Editing a nanobody against a DUF4913 protein

The starting design was a nanobody of 118 residues, modeled against a DUF4913 domain-containing protein from Actinomycetes.

Target: MTGTEPTDEEPEFFFADVFVFVSDYLAQMIRRRVNGASATWCPQWWEHPEAGARLSALWLAWEHLRKDPALGMSTWWLHHADPHLRVLMDADSGPFAACSPKDGHTAYPFDPLPVAPRPS

Starting nanobody: QVQLVESGGGLVQAGGSLRLSCAASGSTSRIALMGWYRQAPGKQRDFLAVIYSSGKTDYADSVKGRFTISRDNAKNTAYLQMNSLKVEDTAVYYCAAISLAGGFQQYWGQGTQVTVSS

The two are predicted to dock like this:
Amino acid sequence: MTGTEPTDEEPEFFFADVFVFVSDYLAQMIRRRVNGASATWCPQWWEHPEAGARLSALWLAWEHLRKDPALGMSTWWLHHADPHLRVLMDADSGPFAACSPKDGHTAYPFDPLPVAPRPS
Amino acid sequence: QVQLVESGGGLVQAGGSLRLSCAASGSTSRIALMGWYRQAPGKQRDFLAVIYSSGKTDYADSVKGRFTISRDNAKNTAYLQMNSLKVEDTAVYYCAAISLAGGFQQYWGQGTQVTVSS
């Protein structure tokens, strides 16, 4: 049986987790108007479940795509970073709509999506 | 799934100290962040402190120098050492954890009451 699963090393990450990725890389690199009018941001982004999920996915995509020196970062920006950031930072419809860089996090601004009752 | 149980709350005189504990159980291997929050009656929940799996910490300005967060990764337990307590620190204190299992999942404890008397 030659199919012993590789159990050796975990994939090597450049950033230890999504929190380091956001604080040390993404937040340092993104320099845009985020005044709460057309775009906004939340300093306590992890308080927003959708933001946590999107930024975690964005971080893992970065860790994979950085290994392709020709197209990796271009793909990461065009296919992953731009779409996620456009949703997250939309001051009208995004998950940070009730927050801002200046005023910080506003707790629980929106309800979960409704779901019809399950048959019992 | 992760369950969080806080302990160590109670009544303390102003100027005193308390140490809160938050024990995580269940699927705890991917917990990347543990944090402490508090909520006084009629107020929004306030961020106090977080500790990452790396050991790095961050604090709200209002508690810097008085509160210290720490973490025992082997026990999946976070601690909040609260010194120089003031009446304004009276609140229900909540533990939170972020697990990267399944992408990104947030969990909350049920809270422990801290009451600071003058």

The nanobody sat on a largely helical patch. Its Ala32 and Leu33 (CDR1), Tyr52 (CDR2) and Ile98 (CDR3) gathered around the target's Phe19, while Phe104 (CDR3) lay against the target's Val18, Phe19, Trp45, Trp46, Gly52, Ala53 and Ser56. From the framework, Tyr37 hydrogen-bonded to the target's Trp46 and Glu47, and Phe47 rested on its Gln44. Numbering runs sequentially along each chain.

All structures, and every verdict on whether binding rose, fell or held, were computed rather than measured. Each variant was made from the best design so far, called the template, and compared with it.

The first variant was Y52F/G103P. Tyr52 had leaned on the target's Phe19, and Gly103 in CDR3 had grazed its Ser56. Predicted binding was far lower, and the variant could not be placed reliably. Proline may have distorted the loop just before Phe104, but the pair left the cause unresolved.

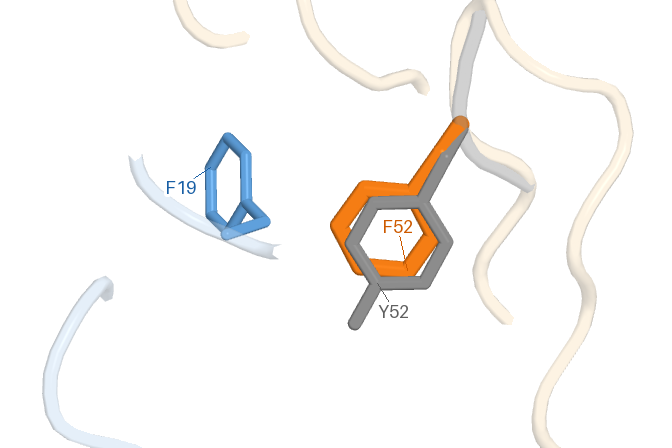
Y52F laid onto the template's pose beside target Phe19, with the old side chain gray, the new one orange and target residues blue. Throughout, dashed lines are the polar contacts of just the one model drawn; only those that persist from model to model count as bonds in the text.

Q106F replaced a CDR3 glutamine that brushed the target's Trp46 and Glu47. The modeled complex suggested tighter binding, and this became the template. The new ring rested against Trp46, which may have helped, though removing the glutamine could have mattered as much.

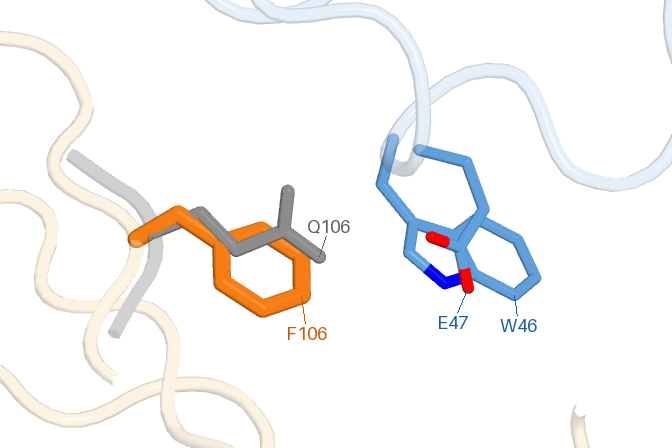
Q106F with target Trp46 and Glu47.

F104T changed the CDR3 ring lying among the target's Phe19, Trp45, Trp46, Gly52 and Ser56. Introducing it was predicted to lower binding sharply. No dependable pose emerged, probably because a small, partly polar threonine could not fill that mostly nonpolar hollow.

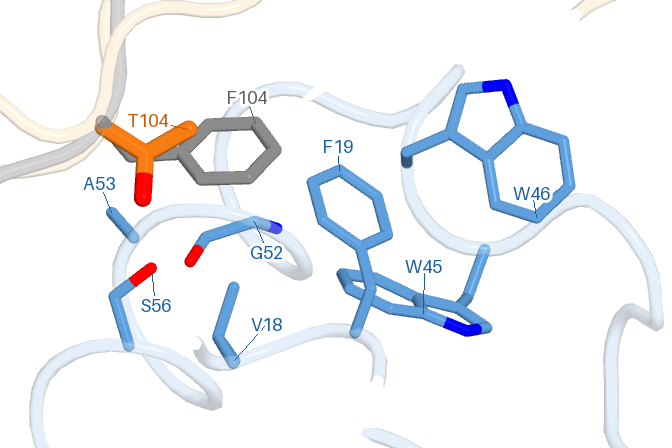
F104T laid onto the template's pose, with target Val18, Phe19, Trp45 and Trp46.

V50T/I98V altered two contacts with the target's Trp46: Val50 in CDR2, and Ile98, which also met Phe19. Against the template, the pair likely lost on binding. Thr50 only skimmed Trp46, and Val98 kept Phe19 alone. Despite new contacts elsewhere, thinner nonpolar cover on the tryptophan was a plausible cause, through either edit.

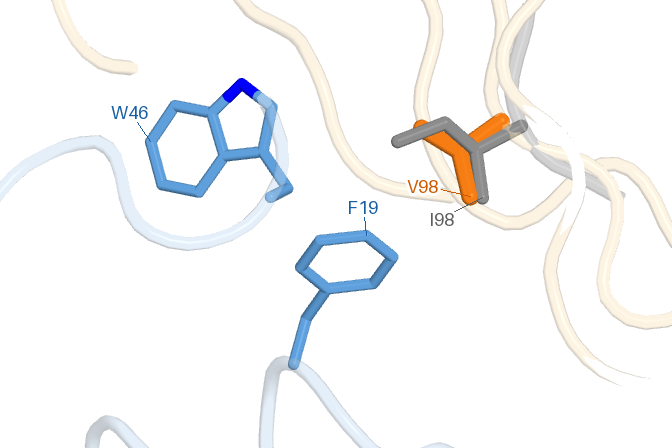
I98V with target Phe19 and Trp46.

L33N changed the CDR1 leucine that spanned the target's Phe19 and Trp46. According to the model, it likely diminished binding severely, and the nanobody's position became uncertain. An amide similar in size to leucine but far more polar presumably made a poor neighbor for those rings.

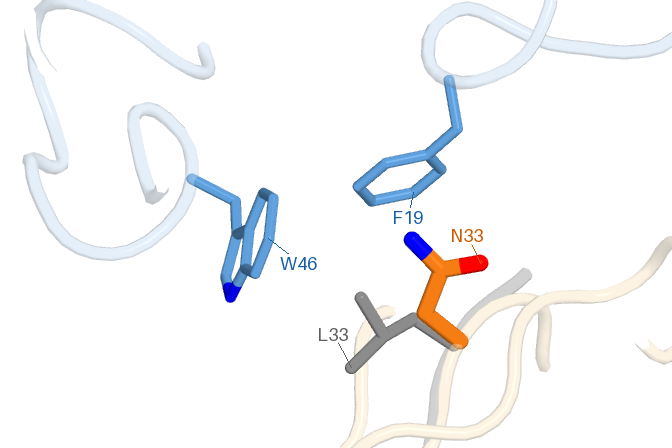
L33N laid onto the template's pose, with target Phe19 and Trp46.

F106E put an acid where the nanobody's Phe106 rested on the target's Trp46. Computed binding was much lower, with no trustworthy pose. The target's Glu47 lay close by, so repulsion between like charges was a reasonable explanation.

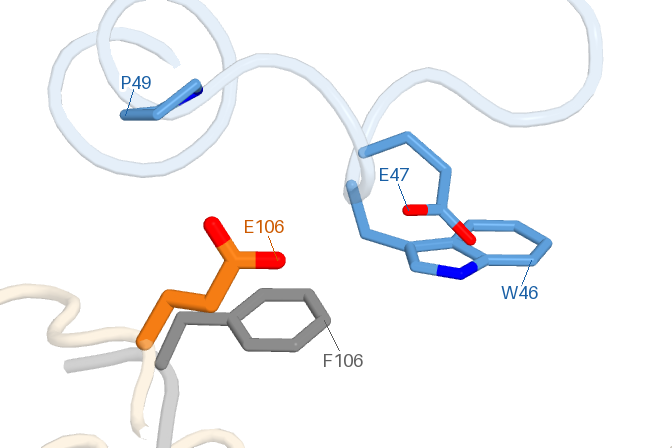
F106E with target Trp46, Glu47 and Pro49.

D58F replaced a CDR2 aspartate that had no lasting contact with the target. The modeled complex pointed to tighter binding, so the edit joined Q106F in the template. Phe58 made no lasting contact either, but the nanobody's Phe47 reached the target's Trp46, and its Lys56 hydrogen-bonded to the target's Ser23. The benefit may have been indirect, perhaps from shedding a negative charge near an acidic target.

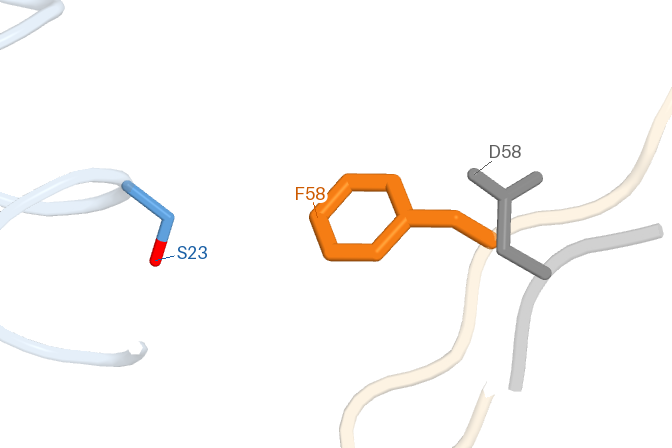
D58F with target Ser23.

A32R lengthened the CDR1 alanine that sat against the target's Asp17 and Phe19. The edit was expected to lower binding greatly. Arg32 formed a salt bridge with Asp17 and still touched Phe19, but the nanobody's Tyr37 lost its hydrogen bond to the target's Trp46, and Phe47 and Val50 came away from the same ring. The bulky arginine seemed to have shifted the nanobody, costing more than the salt bridge repaid.

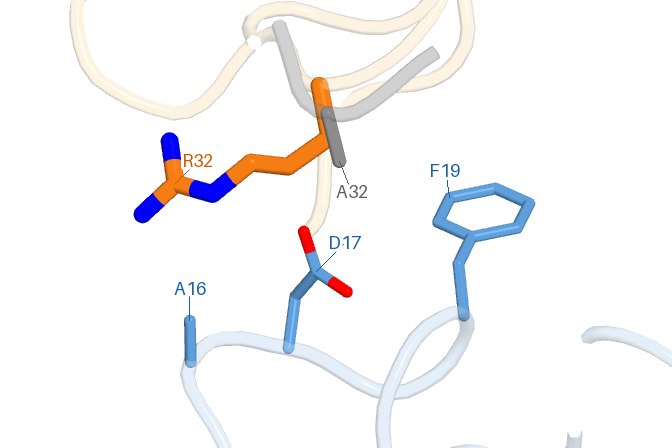
A32R with target Ala16, Asp17 and Phe19.

Y52F, this time alone, removed the hydroxyl from the tyrosine touching the target's Phe19. It likely beat the template on binding and was carried forward. Phe52 met both Phe19 and Trp46, and the nanobody's Phe58 reached the target's Gln44, although Tyr37 lost its bond to Trp46 and Phe47 lost its contacts. A fully nonpolar ring probably suited this aromatic patch better. The result also cast suspicion on G103P in the first variant, though the template had changed since.

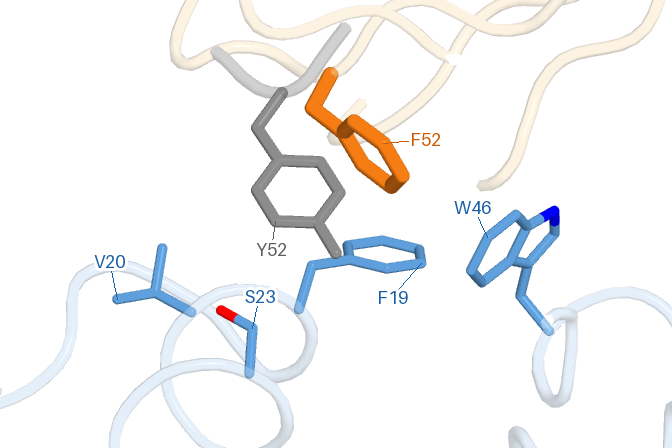
Y52F with target Phe19, Val20, Ser23 and Trp46.

F52S swapped that ring, now against the target's Phe19 and Trp46, for a small polar group. From what the model showed, it likely weakened binding. Ser52 merely grazed Asp17, Phe19 and Val20. A new salt bridge from the nanobody's Lys56 to the target's Asp24 apparently could not make up for the lost packing.

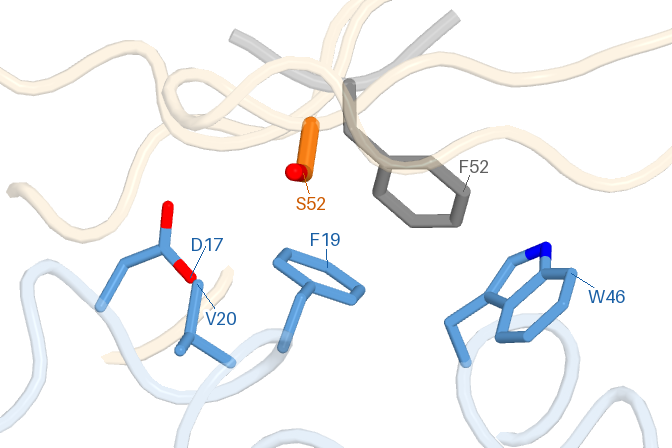
F52S with target Asp17, Phe19, Val20 and Trp46.

R30G/S99D changed Arg30 in CDR1, which lightly touched the target's Phe13 and Trp59, and Ser99 in CDR3, which had no stable partner. Predicted binding was lower. Neither new residue engaged the target, so the contacts explained little. Both edits made the nanobody more negative, which may have been unfavorable.

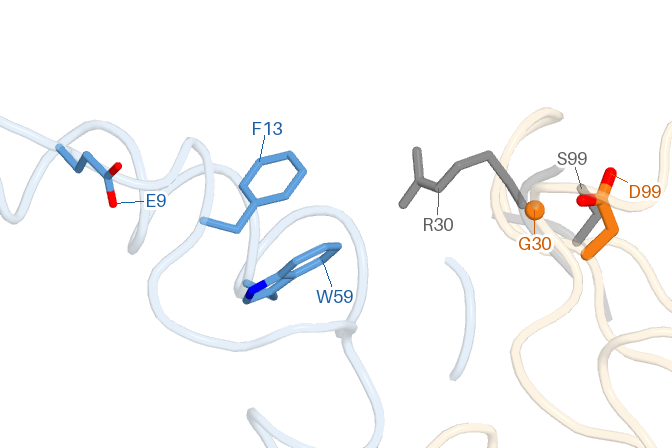
R30G/S99D with target Glu9, Phe13 and Trp59.

F106V shrank a CDR3 side chain that by now only brushed the target's Trp46 and Glu47. The modeled complex suggested essentially unchanged binding, and the template stayed. Val106 had no persistent contact, implying that the ring contributed little in this setting.

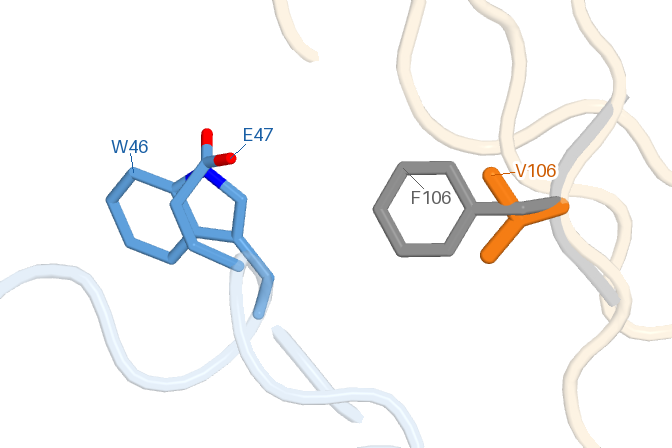
F106V with target Trp46 and Glu47.

F104L put an aliphatic side chain in the hollow formed by the target's Val18, Phe19, Trp45, Trp46, Gly52, Ala53 and Ser56. Introducing it was predicted to reduce binding steeply. Leu104 kept Val18, Phe19 and Gly52 but missed the rest, including both tryptophans. Hydrophobicity alone seemed insufficient without the reach of a flat ring.

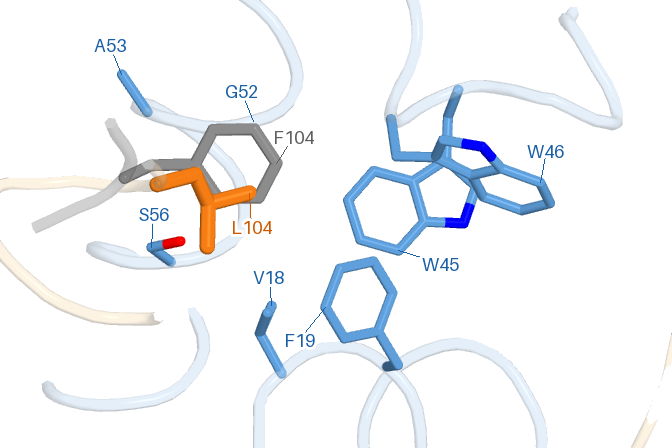
F104L with target Val18, Phe19, Trp45 and Trp46.

F104Q placed an amide where Phe104 filled that same hollow. It likely lost to the template on binding by a wide margin, and no credible pose was found. Glutamine probably offered too little nonpolar surface and was costly to bury.

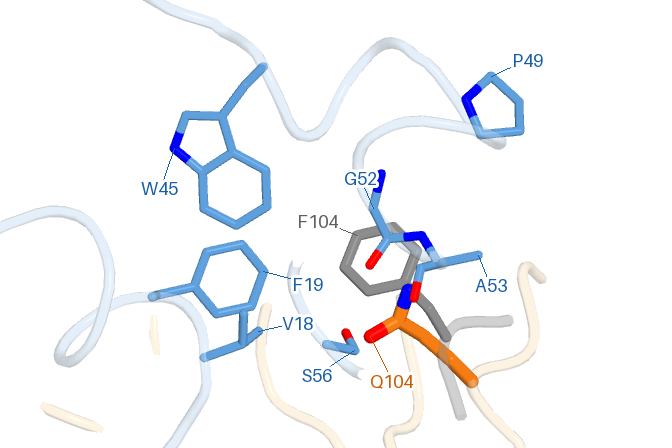
F104Q laid onto the template's pose, with target Val18, Phe19, Trp45 and Gly52.

F52T put a short, branched side chain in place of the CDR2 ring contacting the target's Phe19 and Trp46. The model indicated diminished binding. Thr52 held Phe19 but not Trp46, and the Lys56 salt bridge to the target's Asp24 appeared again. As with serine, the side chain seemed too small to span both rings.

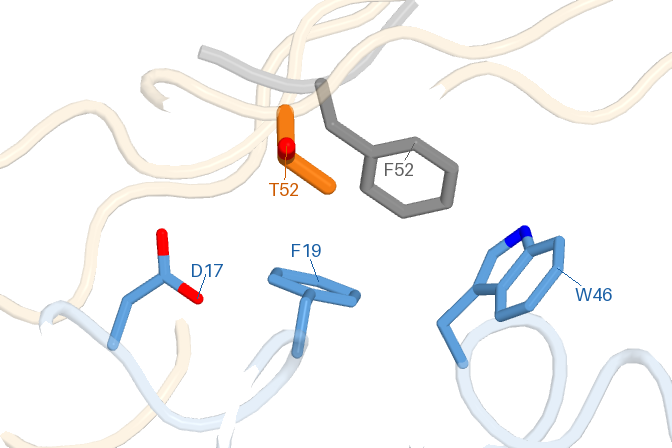
F52T with target Asp17, Phe19 and Trp46.

F104W enlarged the ring nestled beside the target's Phe19, Trp45 and Trp46. Computed binding was far lower. Trp104 kept all the old contacts, added Pro49 and hydrogen-bonded to the backbone of Trp46, but the nanobody's Ile98 lost both Phe19 and Trp46. The larger ring may have crowded its neighbor away, so a richer set of contacts at one position did not mean a better interface.

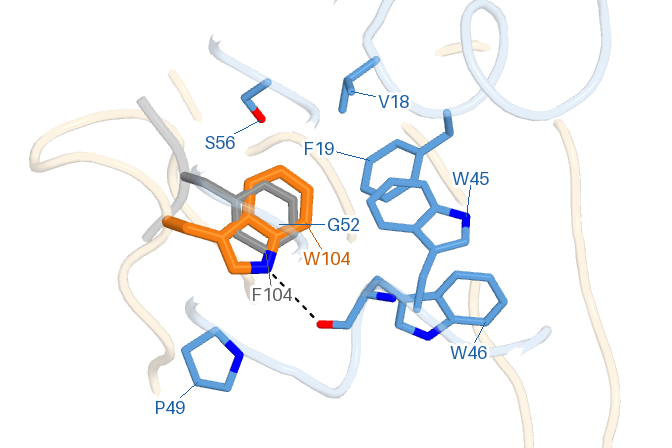
F104W with target Phe19, Trp45, Trp46 and Pro49.

G102R/F106K changed two CDR3 residues: Gly102, which had no regular target contact, and Phe106, which skimmed the target's Trp46 and Glu47. The modeled complex suggested stronger binding, and both edits entered the template. Lys106 formed a salt bridge with Glu47, while Arg102 found no fixed partner. The bridge fitted the poor showing of glutamate at 106, but added positive charge or a changed loop shape at 102 could also have contributed.

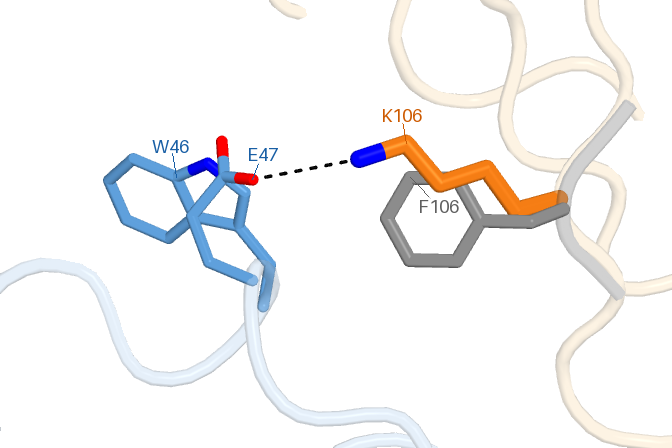
F106K with target Trp46 and Glu47.

L33M exchanged the CDR1 leucine against the target's Phe19 and Trp46 for a more flexible chain. The edit was predicted to leave binding about intact, and the template was kept. Met33 touched both rings, while the nanobody's Lys56 gained a salt bridge to the target's Asp24 and its Ser53 lost a hydrogen bond to Asp17. Unlike asparagine, methionine apparently preserved the nonpolar fit.

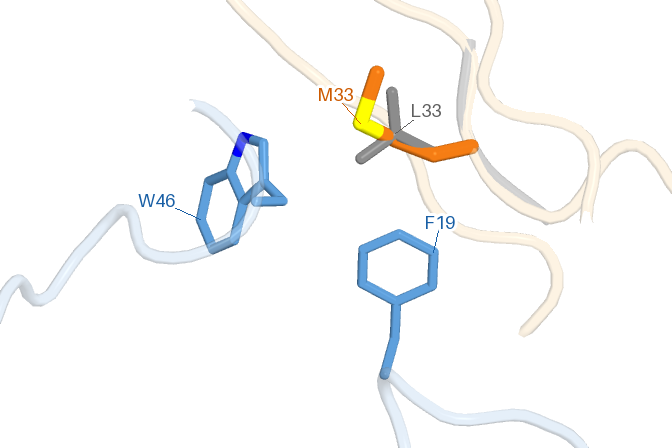
L33M with target Phe19 and Trp46.

The best design carried Y52F/D58F/G102R/Q106K relative to the start. Its interface was modeled confidently, and its predicted binding was far better than the starting nanobody's.

Final nanobody: QVQLVESGGGLVQAGGSLRLSCAASGSTSRIALMGWYRQAPGKQRDFLAVIFSSGKTFYADSVKGRFTISRDNAKNTAYLQMNSLKVEDTAVYYCAAISLARGFQKYWGQGTQVTVSS

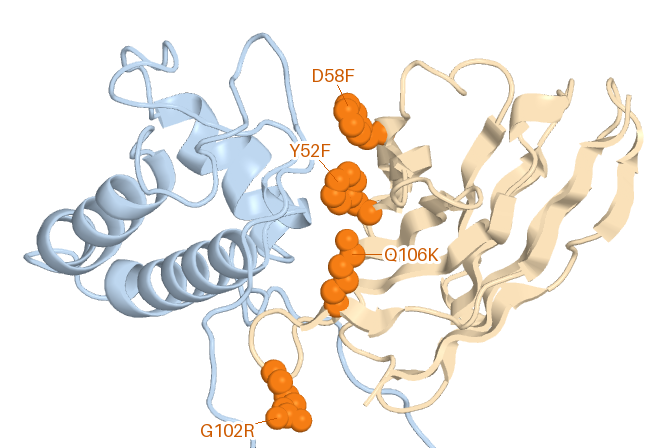
The final complex, with the target pale blue, the nanobody pale orange and side chains that differ from the start as orange spheres.

The predictions favored a close nonpolar fit around the target's Phe19 and Trp46. On the nanobody, that meant above all phenylalanine at 104, where smaller, more polar and larger replacements all fared badly. It also meant leucine or methionine at 33, phenylalanine at 52, and keeping Val50 and Ile98, which were changed only together. Phenylalanine was preferred to aspartate at 58, where it finally lay against the target's Gln44 and Trp46.

Around that core, the predictions favored polar partners for the target's acids: Tyr37 and Lys106 (introduced alongside Arg102) for Glu47, and Ser53 for Asp17. They argued against polar side chains in the core, an acid at 106, a bulky arginine in place of Ala32 and probably proline at 103. A new salt bridge or hydrogen bond did not pay when it came at the expense of packing around the target's Phe19 and Trp46.